Mutations in a minibinder against a Spirosoma winged helix-turn-helix transcriptional regulator

Target sequence: MKIKNKEYLFLHREKEFTCPMDLTMDYLAGRWKTVVLWYLIQDKKRFSELSRLIPNMTEKMLSLQLRQLEADGLIWRQVHAEVPPRVEYGLTEAGQTLIPILKAMSSWGLKKAVKQEIPPSSGPSASSAIDP

Starting binder sequence: SEEERERRLARRFARLVERLYERVLREHGGNPANMSSAEEAYVLVAKYAVGVFRREGVRAAIEYLEAAEDEVDREFRDGLRALRRFLEENR

In silico complex, binder last:
């Protein structure tokens, strides 16, 4: 188990960790894992619901994220082979411990977006970041 | 008869699903414990469709597979579509 810091080396994805932040990032790094977890805070979701909530992520990437998050014990998958069928995903107890962190990350992102601190690039001497 | 044709189709469909399961198992040395949960979901849904066909007929099985295509991981969607098309083409 990876709850003991600095006293143990943990092999996760065949990597060794002695820094707690490095271990945390091994669970959460990448574009999409925290976004997927974010949409599971409120309630369990079906694959199609997550796909619609995150339209910039391909379904192939969503499948990969879900498998990695499940393998790391952060989400569960439940198959209801009934009529009609349903496959649902939700946070495990371990995944729920991330909720305060996910909320802090979201709050930081919102504050950054509202301030719009990044100036646009334009003109002959700059890249055209404001025109498609 | 129409009933005999449908029972023959149900047996053909069950064999098709069994071959699907056997193919997934071969990728794991014949050990179902080595299947991922996504593969387990795929196989479970396909097997359940056989039961739906037997209990409620081919139309119900087609509708079940169509709904299931939206529930499985993207990489298994084409497999369920192939099962559905098999039933549609042979009903």
């Amino acid at each position: 188990m990876k709850i003991k810091n600095k006293e143990y080396l943990f092999l996760h994805r065949e990597k060794e960790f002695t820094c707690p932040m490095d271990l945390t990032m091994d669970y959460l790094a990448g574009r999409w894992k925290t976004v997927v977890l974010w949409y599971l805070i409120q309630d369990k979701k079906r694959f199609s619901e997550l796909s619609r909530l995150i339209p910039n992520m391909t379904e192939k990437m969503l499948s990969l994220q879900l498998r990695q998050l499940e393998a790391d014990g952060l989400i569960w998958r439940q198959v209801h082979a009934e009529v009609p069928p349903r496959v649902e995903y939700g946070l495990t107890e371990a995944g729920q411990t991330l909720i305060p962190i996910l909320k802090a990350m979201s709050s930081w992102g919102l504050k950054k977006a509202v301030k719009q601190e990044i100036p646009p690039s334009s003109g002959p001497s700059a890249s055209s970041a404001i025109d498609p | 008869s129409e009933e005999e044709r449908e029972r023959r189709l149900a047996r053909r469909f069950a064999r098709l699903v069994e071959r699907l399961y056997e193919r997934v198992l071969r990728e794991h040395g014949g050990n179902p414990a080595n299947m991922s949960s996504a593969e387990e979901a795929y196989v479970l849904v396909a097997k359940y469709a056989v039961g739906v066909f037997r209990r409620e007929g081919v139309r119900a099985a087609i509708e079940y597979l169509e709904a299931a295509e939206d529930e499985v991981d993207r990489e298994f969607r084409d497999g369920l579509r192939a099962l559905r098309r098999f039933l549609e083409e042979n009903r």

All structures and outcomes are computed by comparing modelled complexes; none is measured.

Candidate 1. For the binder carrying Asp70Asn and Glu75Trp, predicted association is disfavored relative to the parent sequence (the best design so far, initially the starting binder). The mutations remove negative charges from helices 3 and 4. Neither binder is placed reliably on the target, so contacts cannot explain the difference. Both mutations are dropped.

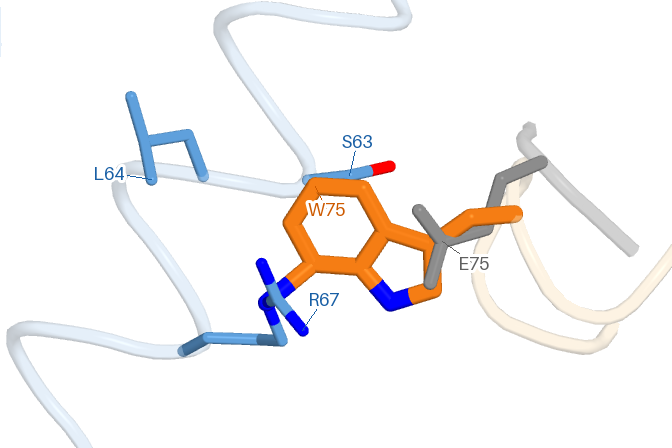
Glu75Trp with target Ser63, Leu64 and Arg67; in close-ups, old side chains are gray, new ones orange and target residues blue. These views use one predicted model apiece and draw its polar contacts as dashes; the description keeps to bonds found in a majority of the models.

Candidate 2. With Ser37Asn and Glu75Arg in place, the binder is expected to bind worse. Helix 2 gains an amide and a charge on helix 4 is reversed, but the binding mode remains too uncertain to interpret. The parent sequence stands.

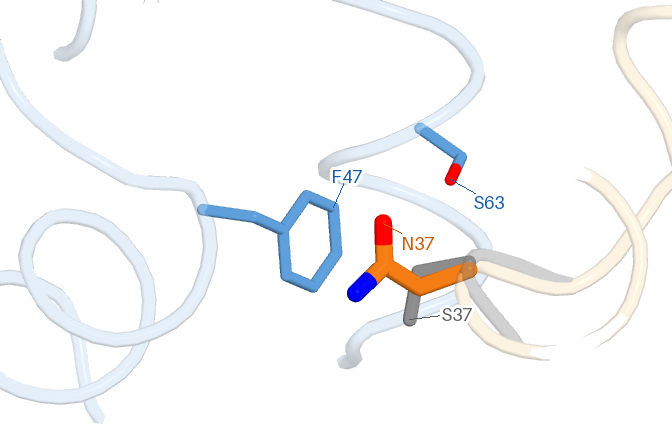
Ser37Asn with target Phe47 and Ser63, the old binder laid onto the new pose.

Candidate 3. Ala38Gly and Tyr64Phe seem to diminish predicted affinity. Glycine generally destabilizes a helix, here helix 2, and phenylalanine removes a hydroxyl from helix 3. Without a dependable complex, neither can be blamed, and neither is kept.

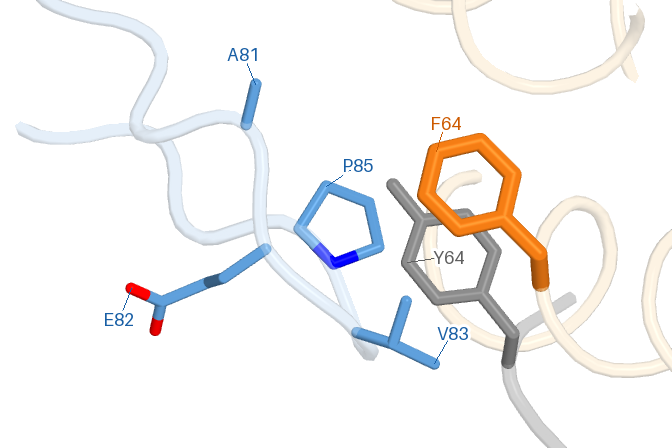
Tyr64Phe with target Ala81, Glu82, Val83 and Pro85.

Candidate 4. For the binder carrying Arg74Tyr, predicted association is favored over the parent sequence. A defined binding mode emerges, in which Tyr74 on helix 4 rests against target Lys60 and hydrogen-bonds through its backbone to target Ser63. An aromatic ring can lie along a lysine's hydrocarbon chain, whereas arginine may have been repelled by its charge. This becomes the parent sequence.

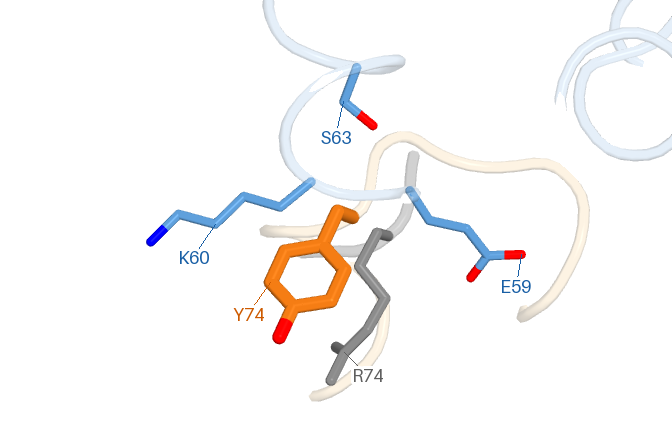
Arg74Tyr with target Glu59, Lys60 and Ser63.

Candidate 5. With Leu44Val and Asp70Asn in place, the binder is expected to bind better. On helix 2, the shorter Val44 keeps leucine's contact with target Val79 but loses Ala81. On helix 3, Asn70 grazes target Phe47, as aspartate did, and now also Ser48. These small shifts do not clearly explain the gain. Both mutations are carried forward.

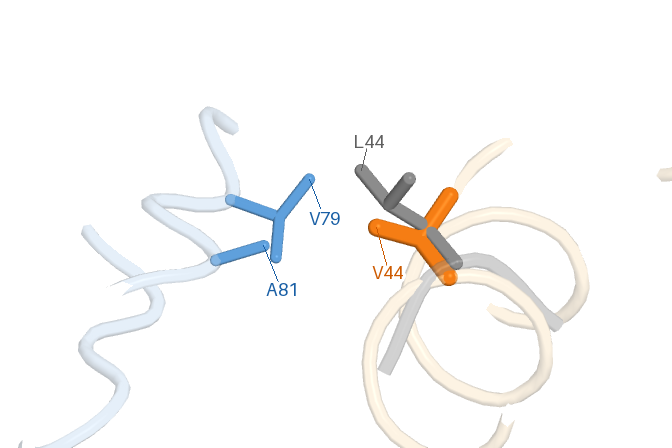
Leu44Val with target Val79 and Ala81.

Candidate 6. Glu75Gln and Arg77Tyr seem to diminish predicted affinity sharply. In the parent sequence, these helix 4 residues form salt bridges, binder Glu75 with target Arg67 and binder Arg77 with target Glu59. Neutral replacements can form neither, which may be why the candidate has no reliable placement. Both are discarded.

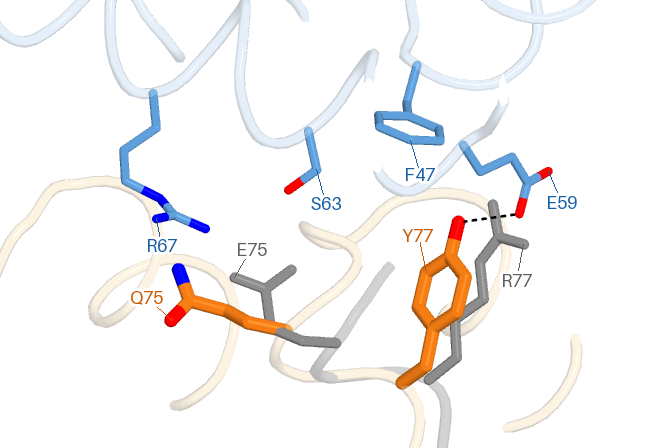
Arg77Tyr and Glu75Gln with target Phe47, Glu59, Ser63 and Arg67.

Candidate 7. For the binder carrying Glu71Phe and Tyr74Asp, predicted association is strongly disfavored, and the binding mode becomes uncertain. Glu71 on helix 3 had paired with target Arg46, packed against target Pro85, Arg86 and Val87, and hydrogen-bonded to the Val87 backbone. Phenylalanine cannot make those polar bonds, while Asp74 removes the ring lying against target Glu59 and Lys60. Either loss could be responsible, and the parent sequence stands.

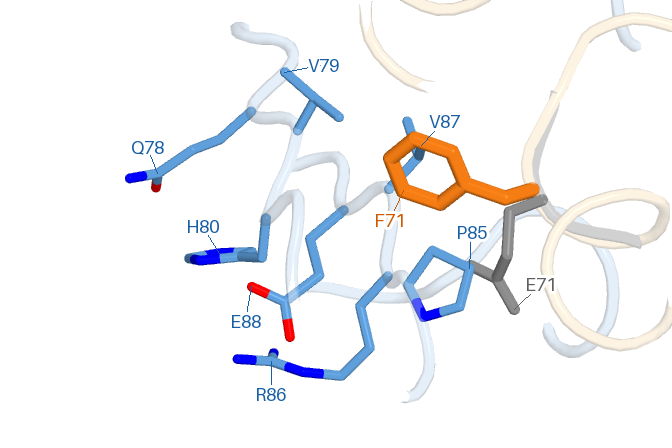
Glu71Phe with target Gln78, Val79, His80, Pro85, Arg86, Val87 and Glu88, the variant laid onto the earlier design's pose.

Candidate 8. With Asn70Asp and Tyr74Arg in place, the binder is expected to bind much worse. Both restore starting residues, and the complex is again poorly defined. Asn70 made only glancing contacts, so losing the Tyr74 ring beside target Glu59 and Lys60 is the likelier cause, consistent with candidate 4. Neither reversion is kept.

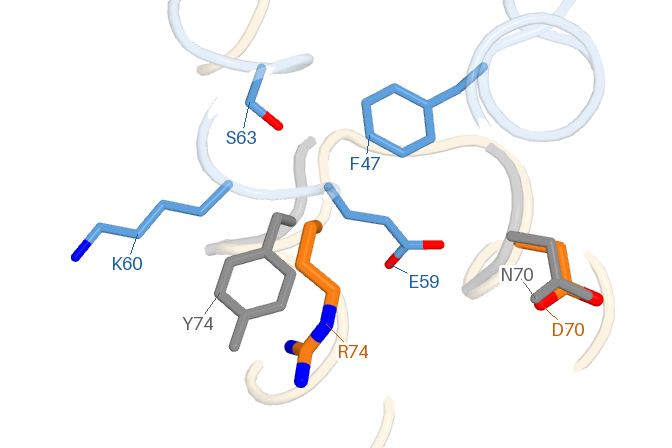
Tyr74Arg and Asn70Asp with target Phe47, Glu59, Lys60 and Ser63.

Candidate 9. Ala68Trp and Glu75Ser seem to reduce predicted affinity greatly, leaving no dependable complex. Ala68 on helix 3 sat against target Pro85, where tryptophan may be too large, and serine cannot maintain the salt bridge to target Arg67. The effects cannot be separated, and both mutations are dropped.

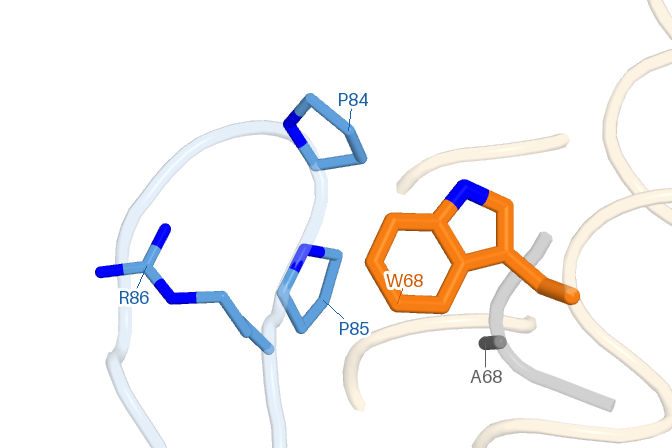
Ala68Trp with target Pro84, Pro85 and Arg86.

Candidate 10. For the binder carrying Tyr64Leu and Ala67Val, predicted association is strongly disfavored. On helix 3, Tyr64 had covered target Val83 and Pro85, with Ala67 also against the proline. The replacements are hydrophobic, yet the binder is no longer placed reliably, suggesting that this loop needs a particular shape as well. The parent sequence is retained.

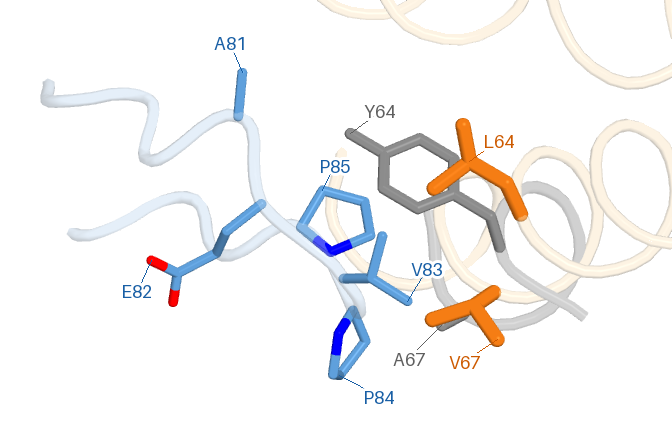
Tyr64Leu and Ala67Val with target Ala81, Glu82, Val83, Pro84 and Pro85.

Candidate 11. With Val44Ile and Glu75Tyr in place, the binder is expected to bind worse. Ile44 contacts target Val79 as valine did, while Tyr75 exchanges the salt bridge to target Arg67 for packing against Lys60, Ser63 and Arg67. Binder Asp73 trades packing on target Ser63 for a hydrogen bond to it and loses its bond to target Tyr89. The binder's Tyr74 backbone also releases Ser63. The added packing apparently fails to offset the lost polar bonds, and neither mutation is kept.

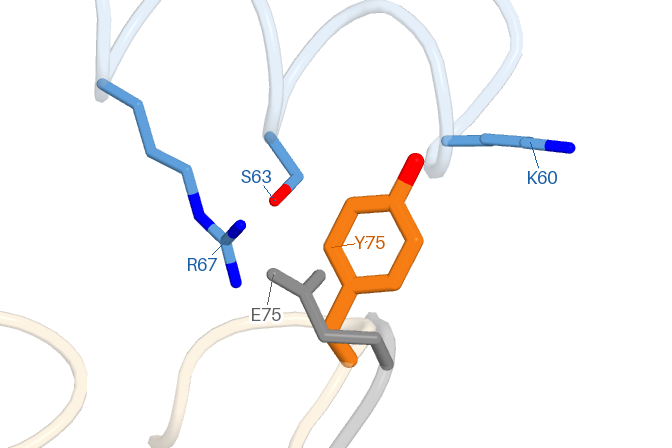
Glu75Tyr with target Lys60, Ser63 and Arg67.

Candidate 12. Tyr64Glu and Glu75Arg seem to diminish predicted affinity sharply, and no clear binding mode survives. The first replaces the ring on nonpolar target Val83 and Pro85 with a charge. The second puts a positive residue where glutamate had paired with target Arg67. Either mismatch could account for the result, and both are discarded.

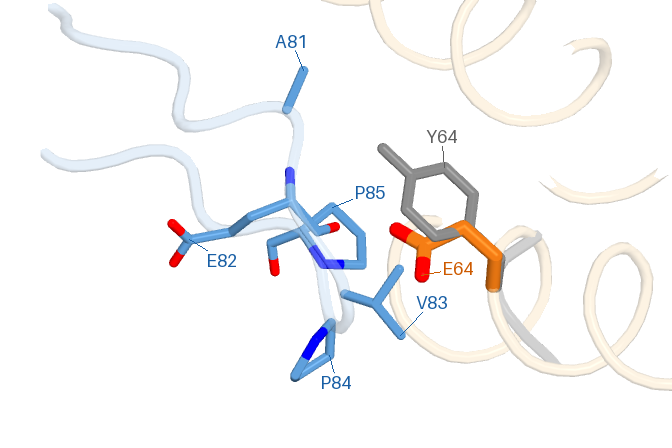
Tyr64Glu with target Ala81, Glu82, Val83, Pro84 and Pro85, the variant laid onto the earlier design's pose.

Candidate 13. For the binder carrying Tyr64Glu and Tyr74Trp, predicted association is strongly disfavored, with placement again uncertain. Tryptophan offers a larger ring where Tyr74 met target Glu59 and Lys60. Because Glu64 simultaneously removes the ring on target Val83 and Pro85, tryptophan cannot be judged alone. The parent sequence stands.

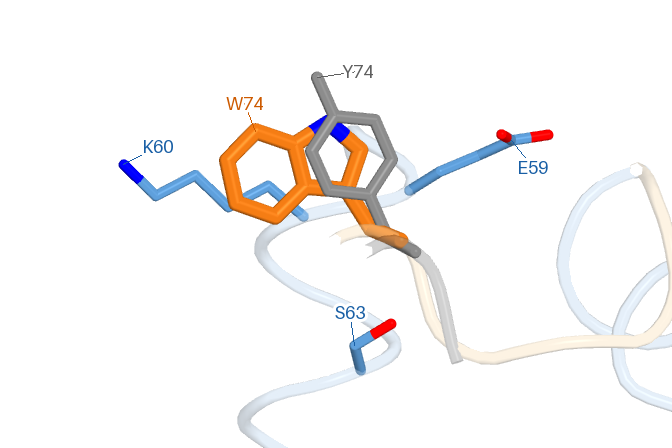
Tyr74Trp with target Glu59, Lys60 and Ser63.

Candidate 14. With Val45Ile and Arg77Met in place, the binder is expected to bind better. Val45 on helix 2 only brushed target Val79 and Pro85, whereas the longer isoleucine packs against Val79. Met77 gives up the salt bridge to target Glu59 but packs against that residue and target Phe47. Closer packing at either site may outweigh the lost charge pair. Both mutations are carried forward.

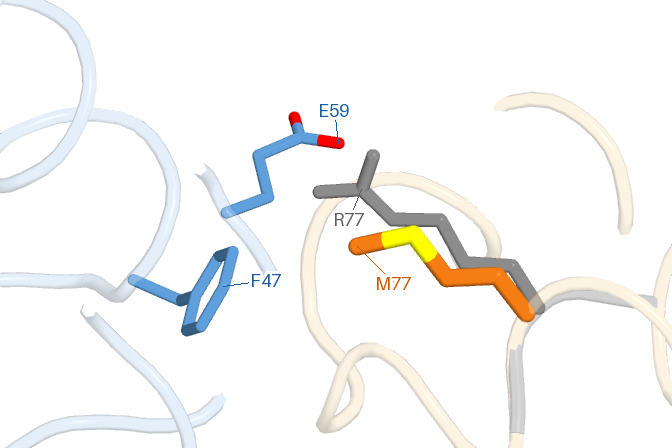
Arg77Met with target Phe47 and Glu59.

Candidate 15. Asp73Ser seems to reduce predicted affinity greatly. From the loop between helices 3 and 4, Asp73 had contacted target Ser63 and formed salt bridges with target Arg67 and Arg77. Serine makes only a hydrogen bond to target Arg77. Binder Glu75 gains a hydrogen bond to target Ser63, while binder Met77 loses contact with target Glu59. This single mutation suggests that the two arginines need a negative partner here, and Asp73 is retained.

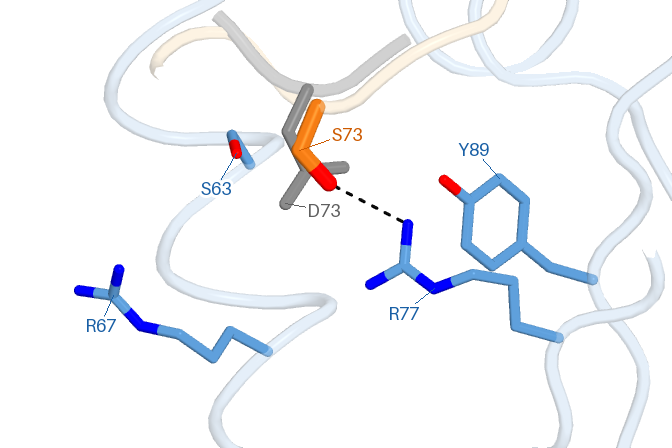
Asp73Ser with target Ser63, Arg67, Arg77 and Tyr89.

Candidate 16. For the binder carrying Met77Lys, predicted association is favored over the parent sequence. Lysine loses methionine's contact with target Phe47 but still packs against target Glu59 and restores a salt bridge to it. A flexible chain with a positive tip probably helps by providing both interactions at once. The mutation is kept.

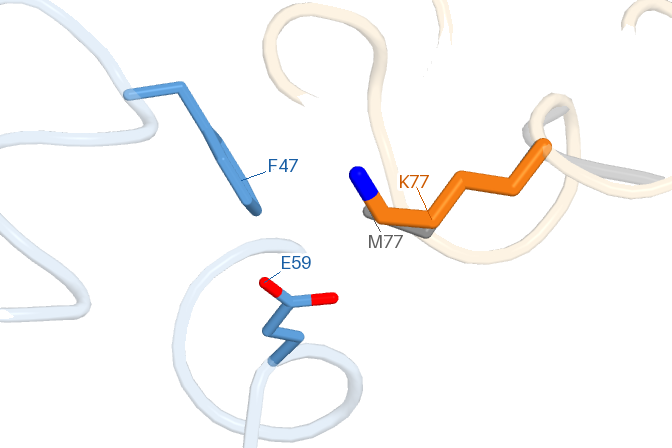
Met77Lys with target Phe47 and Glu59.

Candidate 16 is the best design overall, with a confidently modelled interface and far better predicted binding than the starting binder. It carries Leu44Val, Val45Ile, Asp70Asn, Arg74Tyr and Arg77Lys.

Final binder sequence: SEEERERRLARRFARLVERLYERVLREHGGNPANMSSAEEAYVVIAKYAVGVFRREGVRAAIEYLEAAENEVDYEFKDGLRALRRFLEENR

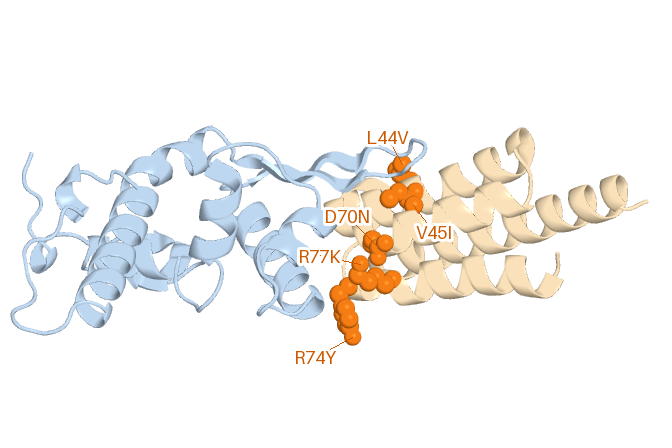
The whole final complex, with the target pale blue, the binder pale orange and side chains that differ from the start as orange spheres.

The predictions favor charge complementarity along the target helix bearing Glu59 and Arg67. The best-supported binder choices, each tested alone, are aspartate at 73 between target Arg67 and Arg77, tyrosine at 74 against target Glu59 and Lys60, and lysine rather than methionine at 77 opposite Glu59. The modelled interface also uses acidic side chains at binder 71, facing target Arg46, and 75, facing target Arg67. Binder Ser37 adds hydrogen bonds to target Glu70 and Arg77.

Around target residues 79 to 85, the predictions favor closely fitted hydrophobic contacts. Binder Ala41 and Ile45 meet Val79, Tyr48 lies against Ala81 and Glu82, and Tyr64, Ala67 and Ala68 gather around Pro85.

The predictions argue against removing the charge at binder position 73 or placing a charged residue at 74. Replacing Glu71, Glu75 or Tyr64 and enlarging Ala67 or Ala68 also appear best avoided, although these changes were tested only in pairs.